The target is heme oxygenase from an unclassified Solibacillus.

Target sequence: MYTVTNRILVKKGMGHKMAPAFTSGKALLNWGGFHKVEVNVCTQDEAHDEMNVMMYWDTLEQFEAWRASDDFKAAHSRGSEGSGGHGESPVISNRVVISEIVAVLA

Starting nanobody (VHH), numbered sequentially along the chain: QVQLQESGGGLVQAGGSLRLSCKASGITLEGYMVTWYRQAPGKERELVALIFGKTLRETVDSVKGRFTISRDNVQNTVYLEMNNLKPEDTAVYYCNARNLLVNVEYWGQGTQVTVSS

Predicted starting complex, target first:
Amino acid sequence: MYTVTNRILVKKGMGHKMAPAFTSGKALLNWGGFHKVEVNVCTQDEAHDEMNVMMYWDTLEQFEAWRASDDFKAAHSRGSEGSGGHGESPVISNRVVISEIVAVLA
Amino acid sequence: QVQLQESGGGLVQAGGSLRLSCKASGITLEGYMVTWYRQAPGKERELVALIFGKTLRETVDSVKGRFTISRDNVQNTVYLEMNNLKPEDTAVYYCNARNLLVNVEYWGQGTQVTVSS
Repeated sequence: MYTVTNRILVKKGMGHKMAPAFTSGKALLNWGGFHKVEVNVCTQDEAHDEMNVMMYWDTLEQFEAWRASDDFKAAHSRGSEGSGGHGESPVISNRVVISEIVAVLA
Repeated sequence: QVQLQESGGGLVQAGGSLRLSCKASGITLEGYMVTWYRQAPGKERELVALIFGKTLRETVDSVKGRFTISRDNVQNTVYLEMNNLKPEDTAVYYCNARNLLVNVEYWGQGTQVTVSS
């Protein structure tokens, strides 16, 4: 099983405001290999919030199949603004991290 | 194939109103953070308004009270209602959609708004 986590820095106070939007749709529940998405918010930094948008997938192939159905590359961006926050956007930066779950205590 | 298509721009006199539309094909906008940007000649592109999820709606201070962003999920369209338009609102307006689950981003081609005094 794999986690696909988008670690998103956002303007202070925006973590809790933005988080519910990631769990309001149900289309993702119909994809083979998808288990859940959960959003956690780290508020320890006084200047920013960090949202961690965590998806759980059986295999990377199933995740990639989902991403390919939605993917139209960021190459259609009309400038550098597509790579992160710009101007008054609440999103400052992000990093997608893909990890294998190799041990669990439950 | 993903496309965002803006429409509803044009020439309007100061104090007038326009409604911009951003219609998507190939994606369902409900799951996306959708942002209107604008760019006037010789200026940097600036954020105007965004909509994300059921409750998050934001506008920048310079248009607050005059512009309203909304979404129609049946039509798969995001709107920018622009009232009490001023010459300084003259710009090309761009629709942007971001899927923040994996940071995928799409842009429309833009629609011109010209406000004459």

Every structure and change in binding described here is computed by a model rather than measured.

## Mutant 1

In your view, is the binder substitution p.Gly26Phe a gain or a loss for binding?

Prediction: Seemingly a gain.

Position 26, in CDR1, makes no lasting target contact as either glycine or phenylalanine, so direct contact does not explain the result. Elsewhere, binder Tyr37 and Leu100 pick up target His86 and Ile8, respectively, while contacts with target Ser89 and Asp70 are lost. This mutant becomes the working design, the base for further substitutions.

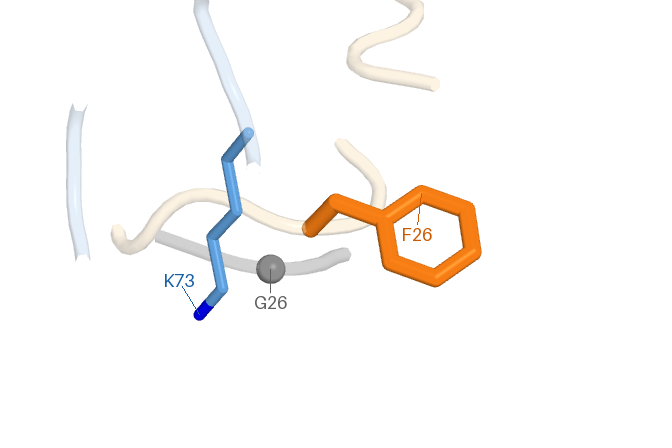
The p.Gly26Phe site with target Lys73, showing the old side chain in gray, the new one in orange and the target in blue. Only one of the repeated predictions is pictured each time, with dashes for its possible hydrogen bonds; the discussion ignores those that don't recur across predictions.

## Mutant 2

What's the verdict on p.Asn99Phe + p.Leu101His + p.Val102Ile?

Prediction: Favourable; binding improves.

In CDR3, Asn99 has no stable partner, whereas Phe99 lies against target Trp66 and Phe72. His101 keeps leucine's contacts with target Phe22 and Met55, trades Trp66 for Val53 and hydrogen-bonds to the Phe22 backbone. Ile102 retains target Phe63 and Trp66 and adds Arg67 and Phe72. Fuller coverage of this aromatic surface probably helps, though no single substitution can take the credit. All three enter the working design.

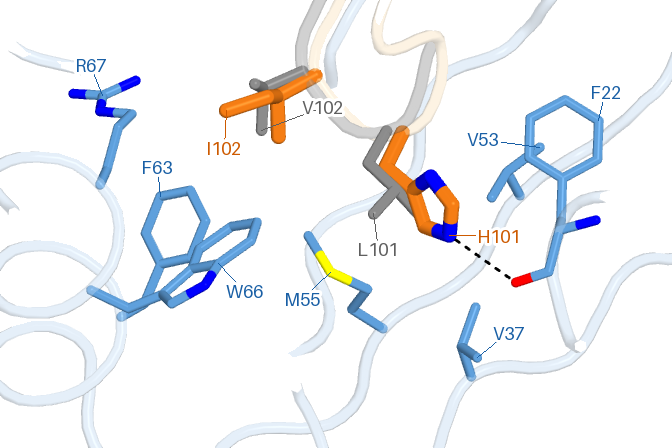
The p.Leu101His + p.Val102Ile sites with target Phe22, Val53, Met55, Phe63, Trp66 and Arg67.

## Mutant 3

Does p.Glu105Leu compromise binding?

Prediction: Yes, binding is compromised.

Glu105 in CDR3 only grazes target Gly79 and His86, and leucine similarly skims His76 and Arg78. A hydrophobic side chain may be a poor trade in these polar surroundings, where it finds little to bury against. The working design keeps Glu105.

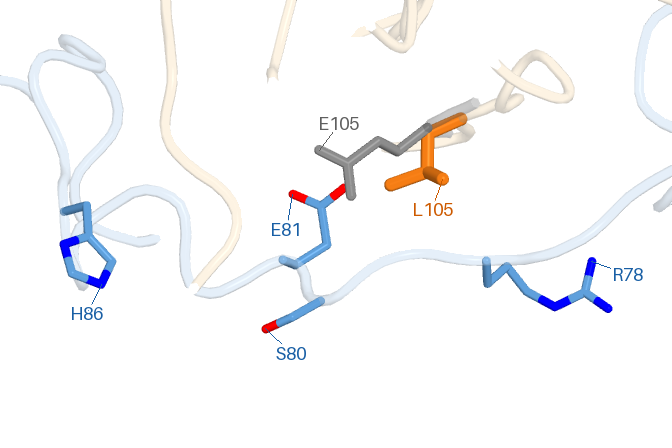
The p.Glu105Leu site with target Arg78, Ser80, Glu81 and His86.

## Mutant 4

Which way does affinity move with p.Leu100His + p.Asn103Leu + p.Glu105Phe?

Prediction: Sharply downward.

In the working design, Leu100 rests against target Phe22 and Val91, and Asn103 hydrogen-bonds to target Asn94. The mutant cannot be placed reliably, so its contacts are unknown. Plausibly it suffers from putting a polar group on a hydrophobic patch and hydrophobic groups at two polar sites. None of the three is kept.

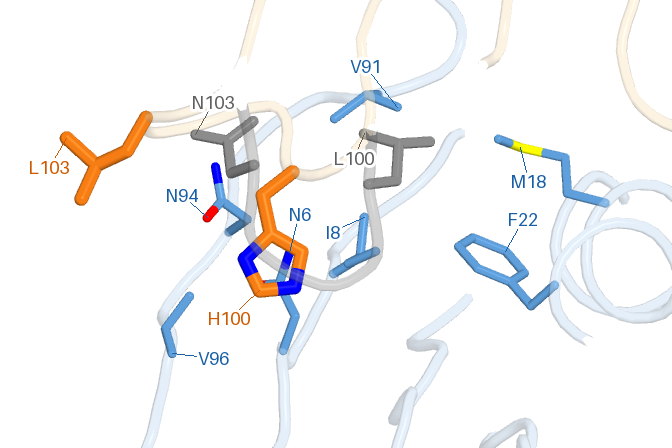
The p.Leu100His + p.Asn103Leu substitutions laid onto the earlier design's pose, with target Asn6, Phe22, Val91 and Asn94.

## Mutant 5

Is the target bound less tightly after p.Tyr32Ile + p.Phe99Tyr?

Prediction: Yes, less tightly.

Tyr32 in CDR1 brushes target Phe72, a contact isoleucine does not maintain. Tyr99 meets target Trp66 and Phe72 just as phenylalanine does. The cost could come from the lost ring at 32, the added hydroxyl among aromatic neighbours at 99, or both. The working design is unchanged.

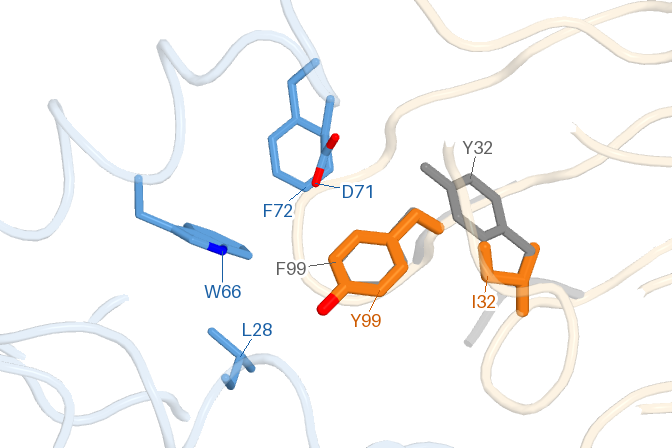
The p.Tyr32Ile + p.Phe99Tyr sites with target Leu28, Trp66, Asp71 and Phe72.

## Mutant 6

Is the p.Phe52Tyr mutant going to bind the target worse?

Prediction: Yes, worse.

Either ring at this CDR2 position sits against target Met18, Ala21 and Phe22. Tyrosine gains no hydrogen bond to the target, so its hydroxyl may give up contact with water for nothing in return. Phe52 stays.

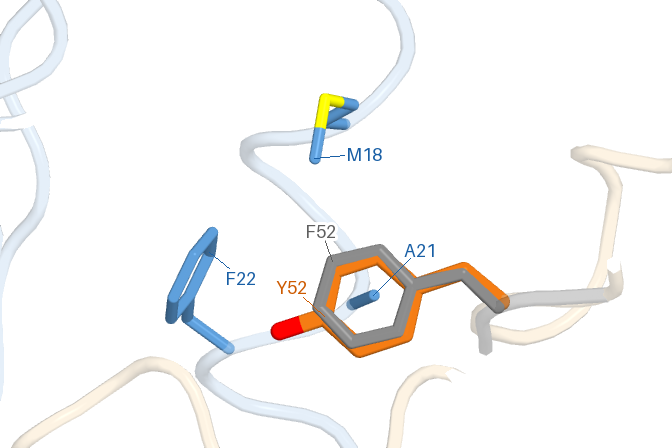
The p.Phe52Tyr site with target Met18, Ala21 and Phe22.

## Mutant 7

Would you call p.Leu50Arg a gain or a loss for binding?

Prediction: Seemingly a large loss.

Leu50 in CDR2 leans on the nonpolar ring of target Pro90. With arginine, no dependable arrangement of the complex emerges. A long, charged side chain probably fits badly at this compact hydrophobic contact, and the working design retains leucine.

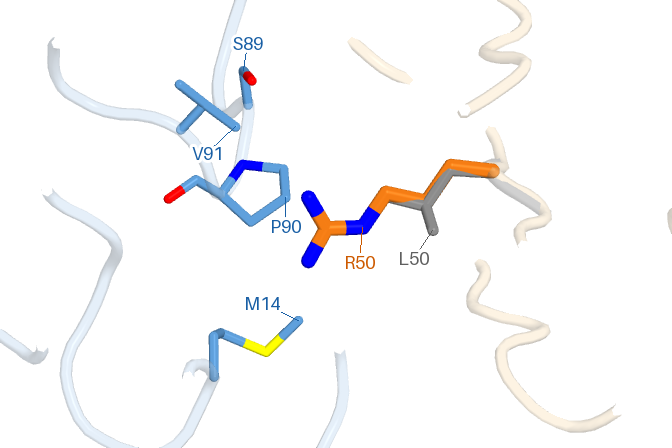
The p.Leu50Arg substitution laid onto the earlier design's pose, with target Met14, Ser89, Pro90 and Val91.

## Mutant 8

What's the verdict on p.Leu56Asn + p.Asn103Phe + p.Glu105Leu?

Prediction: Unfavourable, with much weaker binding.

Beforehand, Leu56 in CDR2 touches target Met14 and binder Asn103 hydrogen-bonds to target Asn94. Asparagine is a less natural partner for methionine, phenylalanine's side chain cannot make that hydrogen bond, and p.Glu105Leu is already unfavourable alone. The mutant's placement is too uncertain to show what happens at each site, and all three substitutions are dropped.

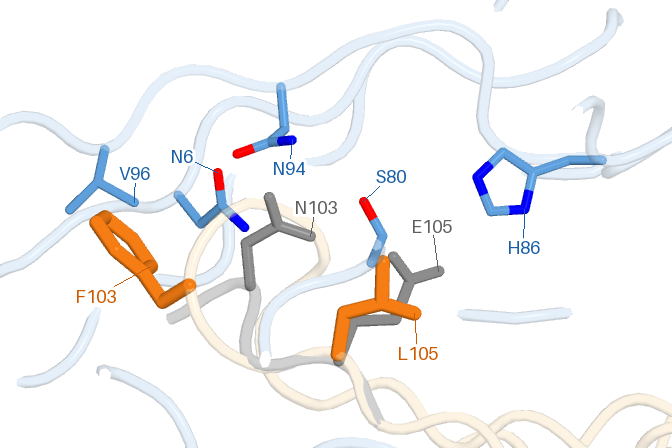
The p.Asn103Phe + p.Glu105Leu substitutions laid onto the earlier design's pose, with target Asn6, Ser80, His86 and Asn94.

## Mutant 9

Does p.Leu100Phe + p.Asn103Gln + p.Tyr106Ser compromise binding?

Prediction: Yes, severely.

Phe100 preserves leucine's contacts and adds target Ile8 and Met18. Gln103 still touches target Asn94, but its hydrogen bond goes to Asn6. Ser106 bonds to the target backbone at Ala75, giving up tyrosine's packing there and its bond to the Asp71 backbone. Binder Leu56 also loses target Met14. Crowding at 100 or the missing ring at 106 may outweigh the added contacts, but the effects cannot be separated. The working design stands.

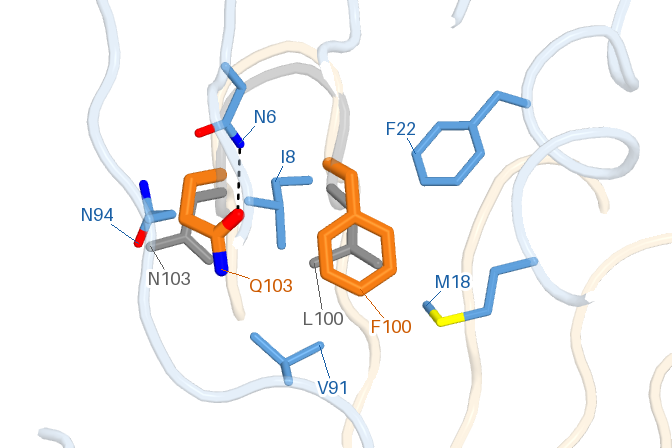
The p.Leu100Phe + p.Asn103Gln sites with target Asn6, Ile8, Met18, Phe22, Val91 and Asn94.

## Mutant 10

In which direction does affinity move with p.Arg98His + p.Leu100Lys + p.Tyr106Leu?

Prediction: Steeply downward.

Arg98 in CDR3 has only glancing contact with target Ser89, Val91 and Asn94, and the mutant gives no trustworthy structure for comparison. Possible liabilities are lysine's charge beside target Phe22 and Val91 and the loss of tyrosine's hydrogen bond to the target backbone. Nothing is carried forward.

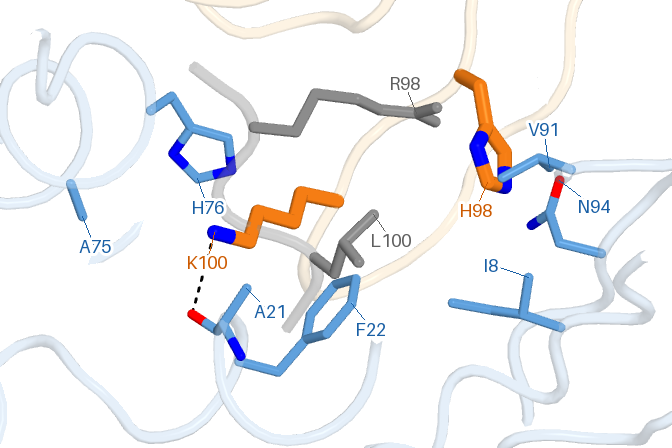
The p.Arg98His + p.Leu100Lys sites with target Ile8, Phe22, Val91 and Asn94.

## Mutant 11

Is the target held less tightly after p.Arg98Glu?

Prediction: No, more tightly.

Where arginine is hardly engaged, Glu98 lies against target Arg78 and forms a salt bridge with it. Binder Asn103 gains a backbone-to-backbone hydrogen bond with that same arginine, Glu105 bonds to target His86, and Tyr106 reaches target Ala74. The complementary charge appears to help this target loop settle against CDR3. Glu98 joins the working design.

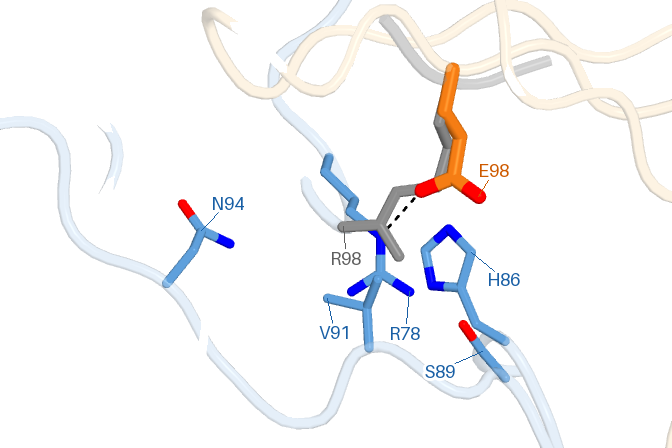
The p.Arg98Glu site with target Arg78, His86, Ser89, Val91 and Asn94.

## Mutant 12

Is the p.Phe52Val mutant going to bind worse?

Prediction: Yes, far worse.

Valine still reaches target Met18 and Phe22 but loses Ala21. Contacts also shift elsewhere, with binder Leu100 exchanging target Val91 for Ile8 and Tyr37 losing its bond to the target His86 backbone. Hydrophobicity alone seems insufficient here, as valine is probably too small to cover the helical patch. Phe52 remains.

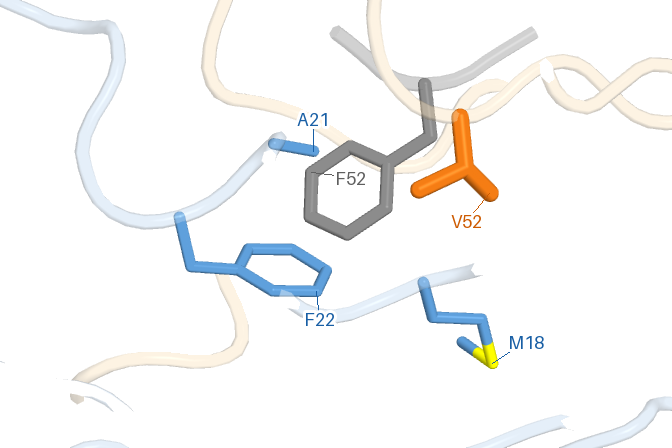
The p.Phe52Val site with target Met18, Ala21 and Phe22.

## Mutant 13

Is p.Leu56Gln a gain or a loss for binding, in your view?

Prediction: Seemingly a heavy loss.

Leu56 now spans target Met14, Lys17 and Met18, whereas glutamine holds only Met18. Its polar amide is presumably a poor match for two methionines and the hydrocarbon stem of a lysine. Amid other shifts, a new salt bridge from binder Glu105 to target Arg78 does not compensate. The mutant is set aside.

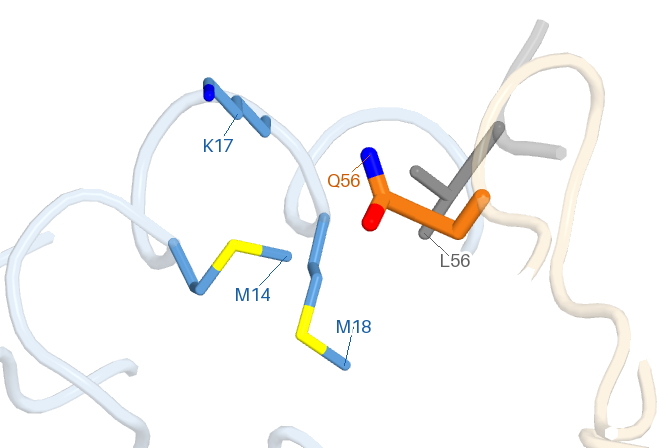
The p.Leu56Gln site with target Met14, Lys17 and Met18.

## Mutant 14

What's the verdict on p.Leu56Phe + p.Asn103Gly?

Prediction: Favourable, with stronger binding.

Phe56 keeps target Met14, Lys17 and Met18 and extends to Pro90. Gly103 surrenders asparagine's contacts with target Asn94 but preserves the backbone bond to Arg78. In the framework, Arg45 gains a hydrogen bond to the target Ser83 backbone. The larger ring may fill its patch better, and glycine may ease the CDR3 turn, but neither is tested alone. Both enter the working design.

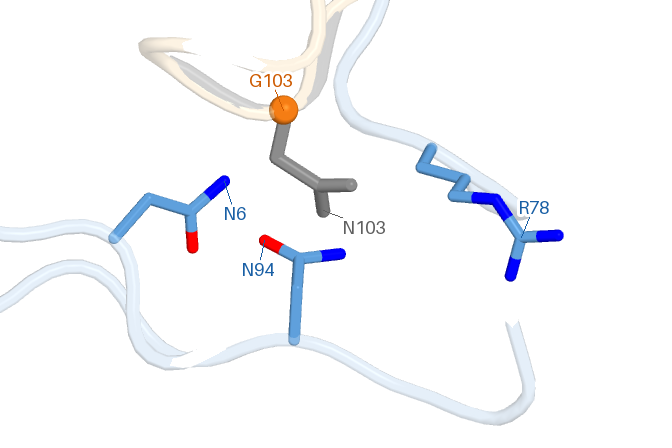
The p.Asn103Gly site with target Asn6, Arg78 and Asn94.

## Mutant 15

Is binding compromised by p.Phe52Asn + p.Leu100Asp?

Prediction: Yes, badly.

Binder Phe52 and Leu100 both press against target Phe22 and between them cover Met18, Ala21 and Val91. An amide and a carboxylate would be expected to undo much of that hydrophobic burial, although the model finds no convincing complex in which to check. The working design keeps both original residues.

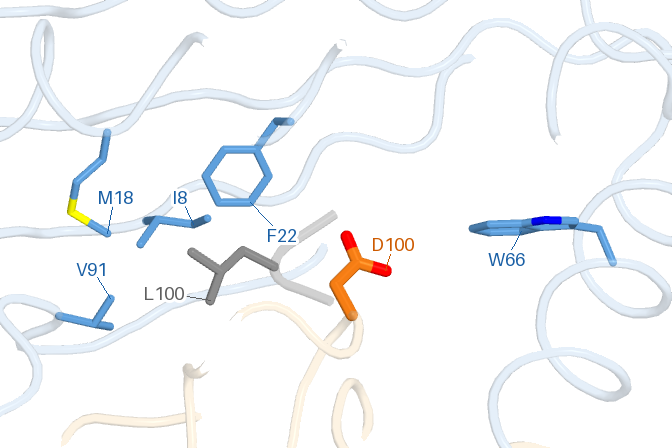
The p.Leu100Asp site with target Ile8, Met18, Phe22, Trp66 and Val91.

## Mutant 16

Which way does affinity go with p.Phe56Leu + p.Glu98Arg?

Prediction: Downward, by a wide margin.

Leu56 keeps target Met14 and Met18 but lets go of Lys17 and Pro90. Arg98 touches target Val91 in place of the salt bridge to Arg78, and binder Tyr37, Arg45 and Gly103 lose their hydrogen bonds to the target backbone. The result agrees with the earlier preference for Glu98, though the share due to position 56 is unresolved. Neither reversion is kept.

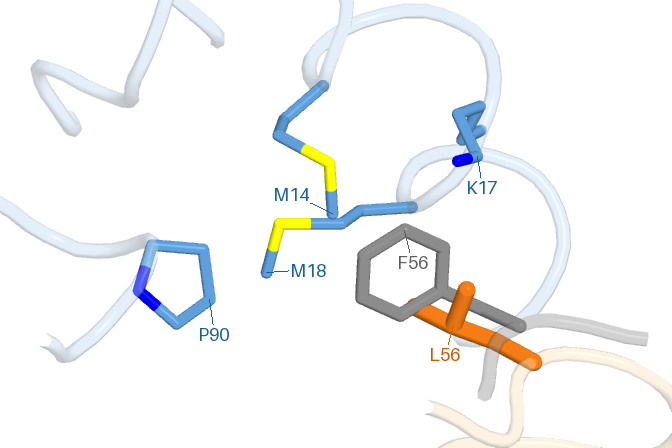
The p.Phe56Leu site with target Met14, Lys17, Met18 and Pro90.

## The resulting design

The best design overall is mutant 14, carrying p.Gly26Phe + p.Leu56Phe + p.Arg98Glu + p.Asn99Phe + p.Leu101His + p.Val102Ile + p.Asn103Gly. It is predicted to bind far better than the starting nanobody, and its interface is modelled with confidence.

Final sequence: QVQLQESGGGLVQAGGSLRLSCKASFITLEGYMVTWYRQAPGKERELVALIFGKTFRETVDSVKGRFTISRDNVQNTVYLEMNNLKPEDTAVYYCNAEFLHIGVEYWGQGTQVTVSS

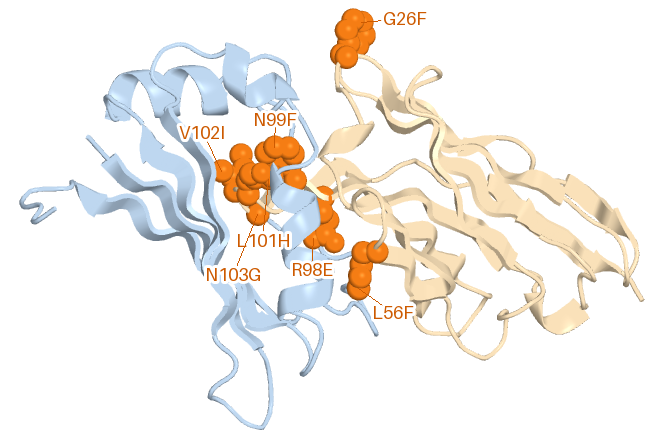
The whole final complex, with the target in pale blue, the binder in pale orange and side chains that differ from the start as orange spheres.

## What this target wants

The predictions favour hydrophobic side chains in CDR2: Leu50 on target Pro90, Phe52 across Met18, Ala21 and Phe22, and Phe56 between Met14, Lys17, Met18 and Pro90. In CDR3, they favour Leu100 against target Phe22 and Val91, flanked by Phe99, His101 and Ile102, which as a group cover the aromatic surface of target Phe22, Phe63, Trp66 and Phe72.

Beside the target's Arg78 loop, the modelled preference is for acidic residues, with Glu98 forming a salt bridge and Glu105 supplying hydrogen bonds. Binder Gly103 and Tyr106 add bonds to the target backbone, and the side-chain bond from 103 to target Asn94 appears dispensable, at least alongside Phe56. Binder Phe26 is favoured for reasons its contacts do not reveal.

The predictions argue against a smaller or hydroxyl-bearing side chain at binder position 52, arginine at 50 or 98, glutamine at 56 and leucine at 105. Replacing Leu100 or Tyr106, or enlarging residue 103, also looks risky, although that evidence comes only from combined substitutions.